The surface this antibody Fv covers on its target, a DUF327 domain-containing protein from Bacillaceae, is mostly helical, with acidic, basic and amide side chains set among hydrophobic ones.

Target sequence: MEINKIANSPPVSSGKKAAPPLSPSVSFAELAAREQEKLRHERLRQLADDIERQGKKLAESRTVDDLRRYKQLVRQLLDEAVNHGLKLTEQYGFHWSGRSRVYHIVKTIDQKLLDVTNAVLEHERPRVDLLQALGEIQGLIVNLYT

Starting design: VH: QVQLQESGPGLVKPSETLSLTCTVSGFSVTLYSVHWVRQAPGKGLEWLGVITSSGNTNYNTPFTSRLTISVDTSKNQFSLKLSSVTAADTAVYYCARSYINAFDHWGQGTLVTVSS VL: EIVLTQSPDFQSVTPKEKVTITCRASQSVGEWLHWYQQKPDQSPKLLIKHATDLASGIPSRFSGSGSGTDFTLTINSLEAEDAATYYCQQSVSWPLTFGQGTKLEIK

Predicted structure:
């Protein structure tokens, strides 16, 4: 289950027999829109990878500095995901039924950052609590892009 | 400890460019989006636009040709430029921090009057 | 664009009474509706986020309810300092939009 696999799903194009590709069938505006969407998916994928890497570092170190960096990256991803959803709404119209899942996941991840914080700051807590909280957030991040 | 403070000229002539700065402290500009919101005298709140934590902008439809929002991360400053102003642009201008697009901290606001 | 319509536009109320302000969205916004208080000559202050979640430092006499298109801000036992204009705001669609405001005055 991969975030970049879902975020980078290409449009279906193979069924068209128009040999003419040298034609102007694709406008400059369409090419620019495709390039911007590709760049947005790459940025979100990079954030998700950085979060996973920082989560592993936090799990090992259990330091306040690594906690702060982990929360910063997650919060940046959540803000980007909400703003990306808002951009799609502007471009294609808003239908809450199609957006409600993403926004629920975003709220759930934000709430679970408290669990990660508590697992680091409460010294008597077993390490498995931190690993569980980090794993839950990672799973939700994957679900955010499926 | 989170603070936002708008600054800039209080009087701008018609047809000129309104230019404001929002200086922030107490948070990382890479973690939060900053929005500009204005309020004409005696009127309600009007969202102008945003610059997101990743540097992307979005502007309210009537302003897309006249509005520029930018950030200077080395100075912890956000900027608003609104070109070709008229009397209808007279308002109190706020910058506001958001997280997941709820505005949790606001600047004090600065009145900009557009008059000859 | 999602239009938010508040009711009433204006209300004059007696201290200690319960006050209810409504916000109706032209399309569903789920739980992504926020409330702000703006006192005269002050900037807005976040009261309620995500329809029901009290913002930090806000007295418990304020509460929010609703989802989808119909939302309510409630002030249980109004205090004199609650005289202000109240705004709802949605965060599911660009442009972000505010309701027209509800002004509360103390009798």
């Amino acid at each position: 289950m991969e975030i970049n696999k879902i975020a980078n799903s290409p449009p279906v194009s193979s069924g068209k027999k128009a040999a003419p590709p040298l034609s102007p069938s694709v406008s400059f505006a369409e090419l620019a829109a495709r390039e911007q969407e590709k760049l947005r998916h790459e940025r979100l994928r990079q954030l998700a990878d950085d979060i996973e890497r920082q989560g592993k570092k936090l799990a090992e170190s259990r330091t306040v500095d690594d906690l702060r960096r982990y929360k910063q990256l997650v919060r940046q991803l959540l803000d980007e995901a909400v703003n990306h959803g808002l951009k799609l709404t502007e471009q294609y119209g808003f239908h809450w039924s199609g957006r409600s899942r993403v926004y629920h996941i975003v709220k759930t991840i934000d709430q679970k950052l408290l669990d990660v914080t508590n697992a680091v700051l409460e010294h008597e807590r077993p390490r498995v609590d931190l690993l569980q909280a980090l794993g839950e957030i990672q799973g939700l991040i994957v679900n955010l892009y499926t | 400890q989170v603070q936002l403070q708008e600054s800039g000229p209080g009087l701008v002539k018609p047809s000129e460019t309104l230019s404001l700065t929002c200086t922030v402290s107490g948070f990382s500009v890479t973690l939060y989006s900053v929005h500009w919101v204005r309020q004409a005298p005696g009127k309600g709140l009007e969202w102008l636009g945003v610059i997101t934590s990743s540097g992307n902008t979005n502007y309210n439809t009537p302003f897309t040709s006249r509005l520029t929002i930018s950030v200077d991360t080395s100075k912890n400053q956000f900027s608003l430029k609104l070109s070709s102003v008229t009397a209808a642009d007279t308002a109190v201008y706020y910058c506001a921090r958001s997280y997941i697009n709820a505005f949790d901290h606001w600047g004090q606001g600065t009145l900009v009057t557009v008059s000859s | 664009e999602i239009v938010l319509t508040q009711s009433p536009d204006f209300q004059s109320v007696t201290p200690k009474e319960k006050v209810t302000i409504t916000c109706r969205a032209s399309q569903s916004v789920g739980e992504w509706l926020h409330w702000y208080q703006q006192k005269p000559d002050q900037s807005p202050k976040l009261l309620i986020k995500h329809a029901t979640d009290l913002a930090s430092g806000i007295p418990s006499r304020f509460s929010g309810s609703g989802s989808g298109t119909d939302f309510t801000l409630t002030i249980n036992s109004l205090e004199a300092e609650d005289a202000a204009t109240y705004y709802c705001q949605q965060s599911v669609s660009w442009p972000l939009t505010f309701g027209q405001g509800t002004k509360l005055e103390i009798k």

Residues are numbered sequentially along each chain, with no antibody numbering scheme. At the start, the heavy-chain loops meet target residues including Gln72, Asp79, Asn83 and Asp110, while the light-chain loops reach Leu86, Phe94, Tyr103 and Lys107. All structures and outcomes here are computed, and none has been checked by experiment.

Problem: What does heavy-chain L31S, in CDR-H1, do to the starting design?

Solution: Predicted affinity is higher. Leucine rests against target Gln72, whereas serine hydrogen-bonds to its backbone. Heavy-chain Ser28 now touches Gln72, and heavy-chain Ser53 gains packing and a backbone hydrogen bond with target Asp79. These gains appear to outweigh the contacts that CDR-H3 loses with target Val82 and Asn83. L31S is carried into the working design.

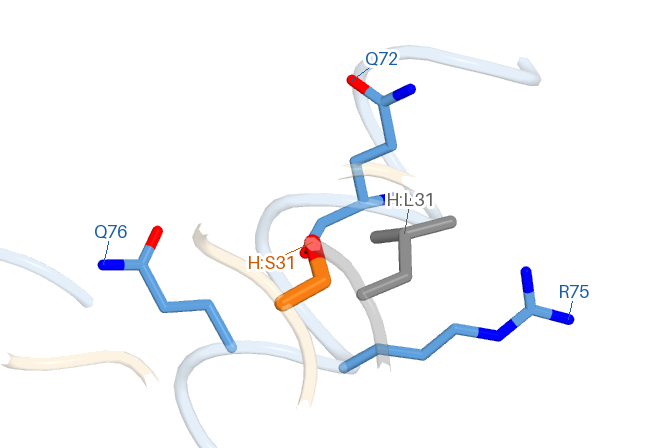
Heavy-chain L31S, with the old side chain gray, the new one orange, and target Gln72, Arg75 and Gln76 blue. These views use one predicted model apiece and draw its polar contacts as dashes; a bond that most other predictions lack is treated as absent in the text.

Problem: How does the working design respond to heavy-chain S53D, in CDR-H2?

Solution: The replacement is predicted to impair binding severely. Ser53 hydrogen-bonds to target Asp79 through both backbone and side chain. Aspartate instead brings a negative charge close to target Asp79 and Glu80, so repulsion is the likely cause. The pose shifts, and heavy-chain Ser31 loses its bond to the target backbone. Ser53 stays.

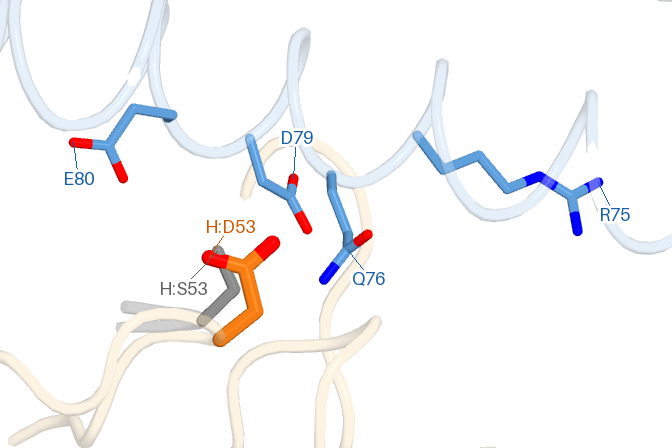
Heavy-chain S53D beside target Arg75, Gln76, Asp79 and Glu80.

Problem: What follows from an aromatic ring in CDR-H3, through heavy-chain N101F?

Solution: Predicted affinity is lower, so Asn101 remains. Asparagine lies against target Val82, and phenylalanine keeps that contact while also reaching target Tyr103 and Val106. The added contacts do not explain the loss, though the rigid ring may fit this space poorly.

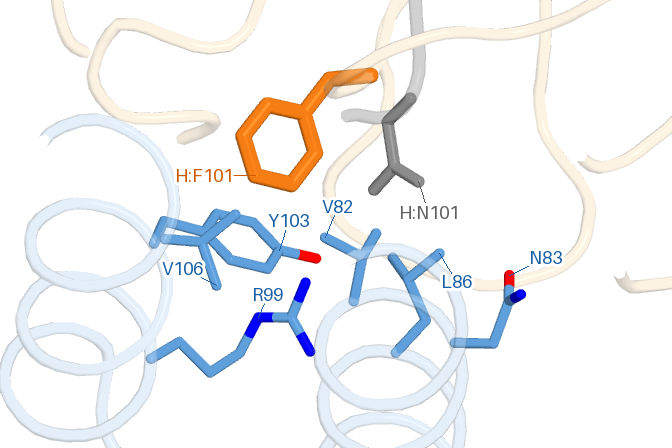
Heavy-chain N101F among target residues including Val82, Tyr103 and Val106.

Problem: How does heavy-chain S33R fare in CDR-H1?

Solution: This round gives far lower predicted affinity and is discarded. Ser33 hydrogen-bonds to target Asp79 and Asn83, while with arginine the complex cannot be modelled reliably. A positive charge might seem a natural partner for Asp79, but there is probably too little room for so long a side chain.

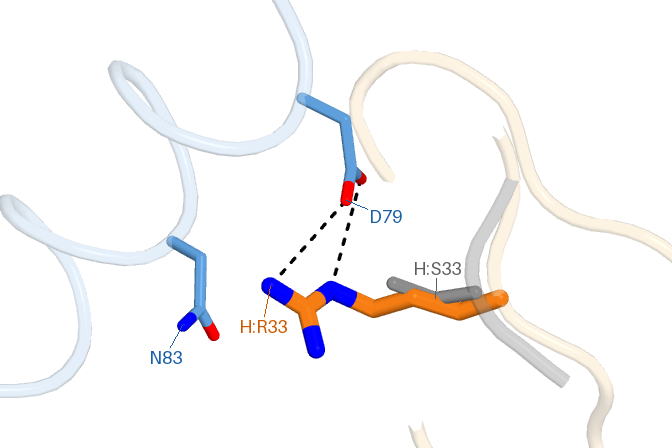
Heavy-chain S33R with target Asp79 and Asn83.

Problem: What if the same position loses its side chain, through heavy-chain S33G?

Solution: Glycine is predicted to impair binding. It only grazes target Asp79, both hydrogen bonds vanish, the pose moves, and heavy-chain Asn101 leaves target Val82. Together with the arginine result, this suggests that the site needs a side chain that is both small and able to hydrogen-bond. Serine is kept.

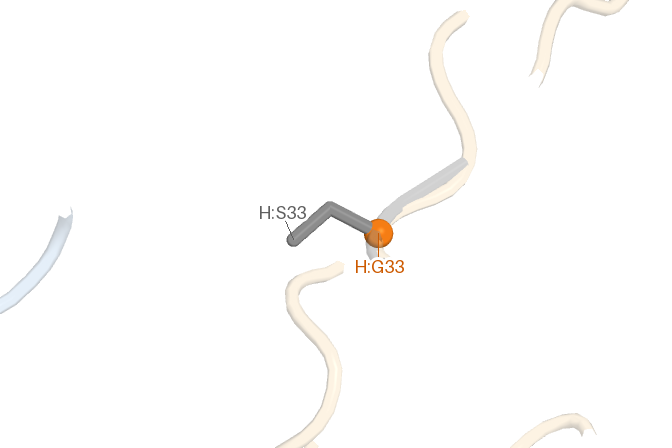
Heavy-chain S33G, with the old binder laid onto the new pose.

Problem: Does heavy-chain I100Y, in CDR-H3, change predicted affinity?

Solution: Yes, predicted affinity is lower, and Ile100 stays. Isoleucine sits against target Val106 and Asp110, but tyrosine keeps only Val106, and neighbouring heavy-chain Tyr99 loses its contact with target Arg75. Gains elsewhere, including a hydrogen bond from heavy-chain Asn101 to target Asn83, do not compensate. The compact aliphatic group seems to seat this loop better.

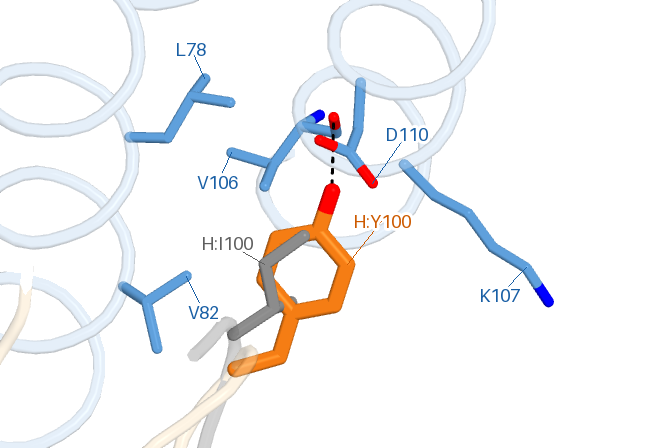
Heavy-chain I100Y near target Leu78, Val82, Val106, Lys107 and Asp110.

Problem: What should we expect from heavy-chain N101M, also in CDR-H3?

Solution: Predicted affinity is about the same. Methionine retains asparagine's contact with target Val82 and adds target Leu86. Its flexible chain may adapt where phenylalanine's ring cannot, but the extra hydrophobic contact brings no clear benefit. The working design keeps Asn101.

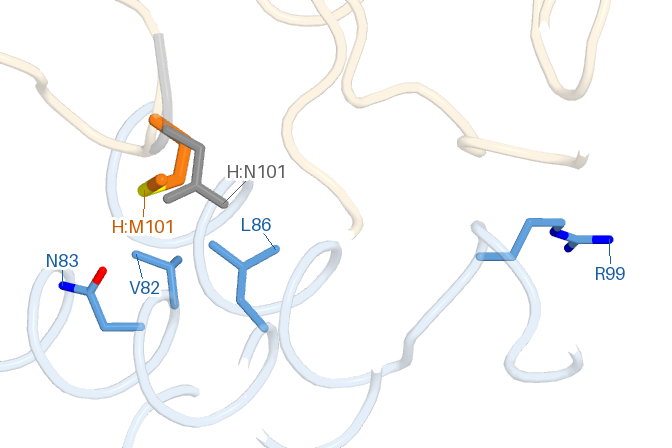
Heavy-chain N101M with target Val82, Asn83, Leu86 and Arg99.

Problem: Back in CDR-H1, what is the effect of heavy-chain S31G?

Solution: It is predicted to impair binding and is not adopted. Serine's hydrogen bond to the backbone of target Gln72 disappears, and glycine merely brushes target Gln76. Heavy-chain Ser28 and Ser53 also lose their packing against target Gln72 and Asp79, respectively. Serine's advantage over leucine therefore seems to involve more than reduced bulk.

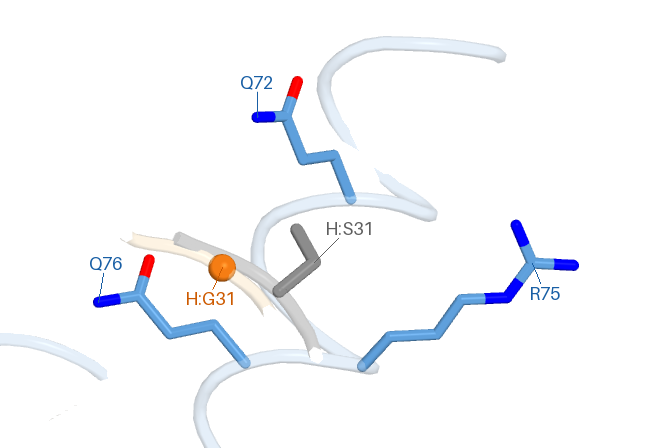
Heavy-chain S31G alongside target Gln72, Arg75 and Gln76.

Problem: Where does heavy-chain T52H, in CDR-H2, leave the design?

Solution: It leaves predicted affinity lower. Threonine touches target Asn83, and histidine adds a hydrogen bond to that contact. However, packing is lost between heavy-chain Ser53 and target Asp79, and between heavy-chain Asn101 and target Val82. The larger ring may win its bond at its neighbours' expense. Thr52 is retained.

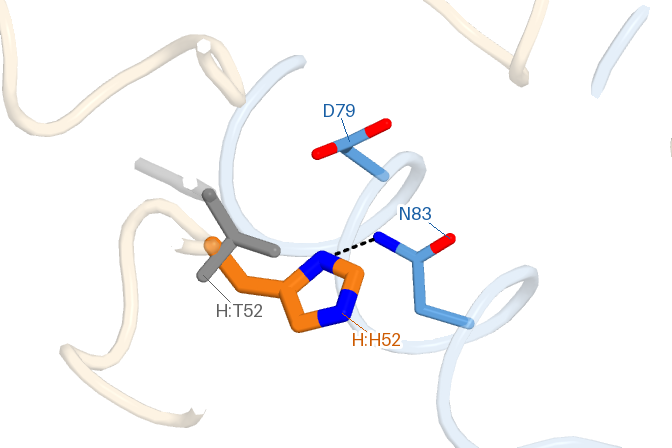
Heavy-chain T52H next to target Asp79 and Asn83.

Problem: How does an amide compare with a hydroxyl in heavy-chain S31N?

Solution: With asparagine, predicted affinity is lower. It leans on target Gln72 without serine's backbone hydrogen bond. Heavy-chain Ser54 gains a contact with target Arg43, but heavy-chain Ser28 and Ser53 lose the same packing as with glycine. Of the four residues tried here, only serine makes the backbone bond, which plausibly explains why it stays.

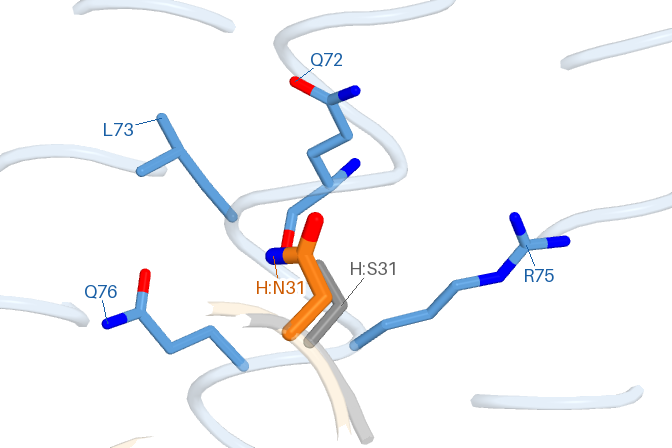
Heavy-chain S31N with target Gln72, Leu73, Arg75 and Gln76.

Problem: What happens with heavy-chain Y59V, further along CDR-H2?

Solution: Predicted binding is essentially unchanged. Neither tyrosine nor valine makes a consistent contact with the target, so there is probably little at the interface to gain or lose. Tyr59 remains.

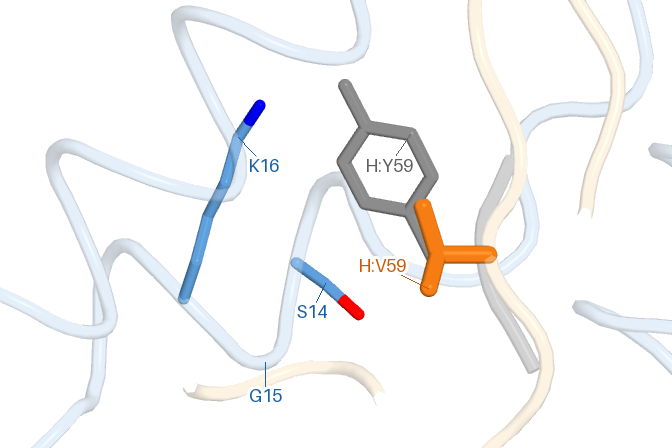
Heavy-chain Y59V, shown with target Ser14, Gly15 and Lys16.

Problem: What does adding a side chain in CDR-L1, through light-chain G30L, do?

Solution: Predicted affinity holds roughly level. Glycine has no stable contact with the target, while leucine reaches target Arg99 and Ser100. These polar partners may offer a hydrophobic group little reward, and the replacement is not carried forward.

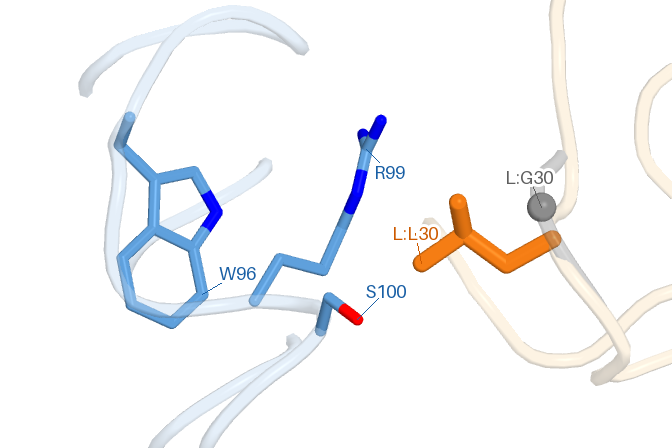
Light-chain G30L near target Trp96, Arg99 and Ser100.

Problem: How does light-chain S91R, in CDR-L3, compare with the working design?

Solution: Arginine is predicted to impair binding. The backbone of Ser91 hydrogen-bonds to target Arg99. Arginine trades this for a side-chain bond to target Asn83 and a backbone bond to target Tyr103, while heavy-chain Asn101 loses touch with target Val82. The long side chain may crowd CDR-H3, and Ser91 stays.

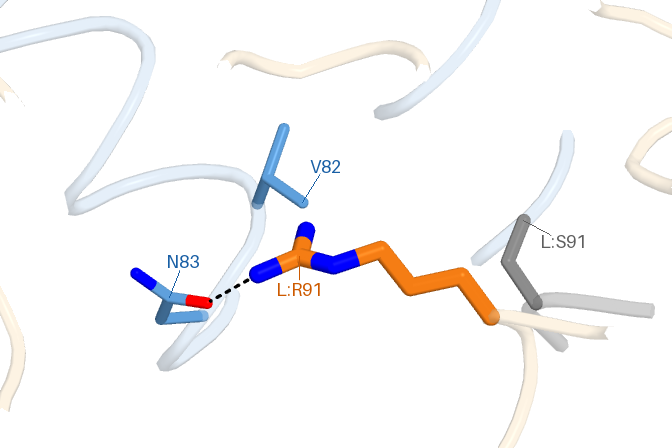
Light-chain S91R beside target Val82 and Asn83.

Problem: What comes of exchanging aromatic residues in CDR-L3, through light-chain W94Y?

Solution: The replacement is predicted to improve binding, and it joins the working design. Tyrosine preserves tryptophan's contacts with target Leu86 and Glu90 and adds target Lys87. Heavy-chain Asn58 gains a hydrogen bond to that lysine, light-chain Ser28 meets target Phe94, and the backbone of light-chain Val92 bonds to target Thr89. The smaller ring may let the surrounding loops settle closer.

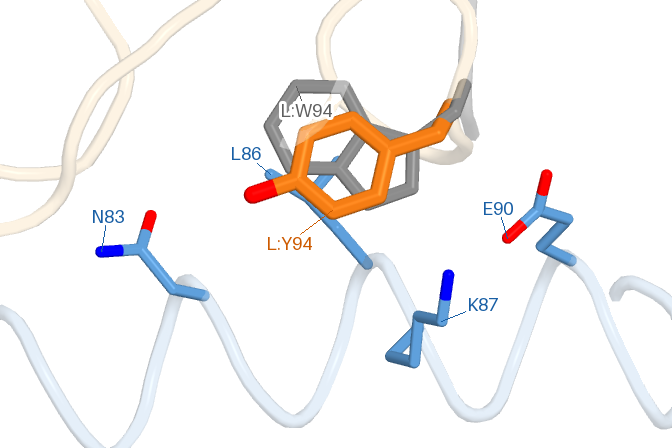
Light-chain W94Y with target Asn83, Leu86, Lys87 and Glu90.

The best design overall is heavy-chain L31S + light-chain W94Y. Its predicted affinity is far higher than that of the starting design, and its interface is modelled with confidence.

Final design: VH: QVQLQESGPGLVKPSETLSLTCTVSGFSVTSYSVHWVRQAPGKGLEWLGVITSSGNTNYNTPFTSRLTISVDTSKNQFSLKLSSVTAADTAVYYCARSYINAFDHWGQGTLVTVSS VL: EIVLTQSPDFQSVTPKEKVTITCRASQSVGEWLHWYQQKPDQSPKLLIKHATDLASGIPSRFSGSGSGTDFTLTINSLEAEDAATYYCQQSVSYPLTFGQGTKLEIK

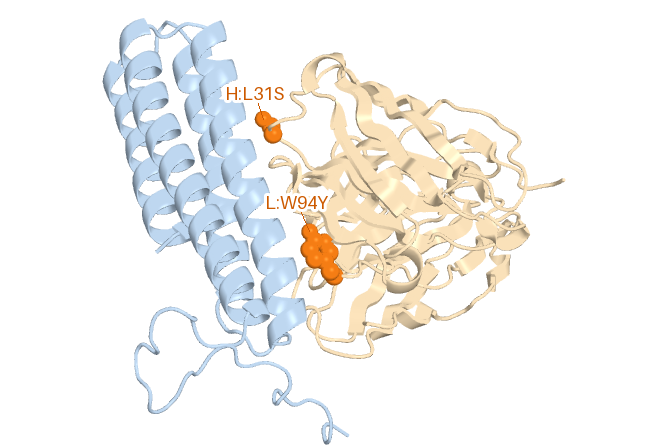
The whole final complex, with the target pale blue, the binder pale orange, and side chains that differ from the start as orange spheres.

What, then, does this target want from a binder? Along the helix bearing target Gln72, Asp79, Glu80 and Asn83, the predictions favor small hydroxyl side chains. Heavy-chain Ser31 bonds to the backbone of Gln72, Ser33 to Asp79 and Asn83, and Ser53 to Asp79, while Thr52 rests against Asn83.

Elsewhere they favor moderate bulk: heavy-chain Ile100 against target Val106 and Asp110, asparagine or methionine at heavy-chain position 101 beside target Val82, serine at light-chain position 91, and light-chain Tyr94 across target Leu86, Lys87 and Glu90. Heavy-chain Tyr99 on target Arg75 and Asp110, light-chain Trp32 on target Tyr103, and the salt bridge from light-chain Asp53 to target Lys107 also form part of the modelled interface, though no round tests them.

The predictions argue against negative charge beside target Asp79 and Glu80, glycine in place of the hydrogen-bonding CDR-H1 serines, arginine at heavy-chain position 33 or light-chain position 91, and rings at heavy-chain positions 52, 100 and 101. A new contact alone is not enough: the replacements they favor also bring neighbouring residues onto the target.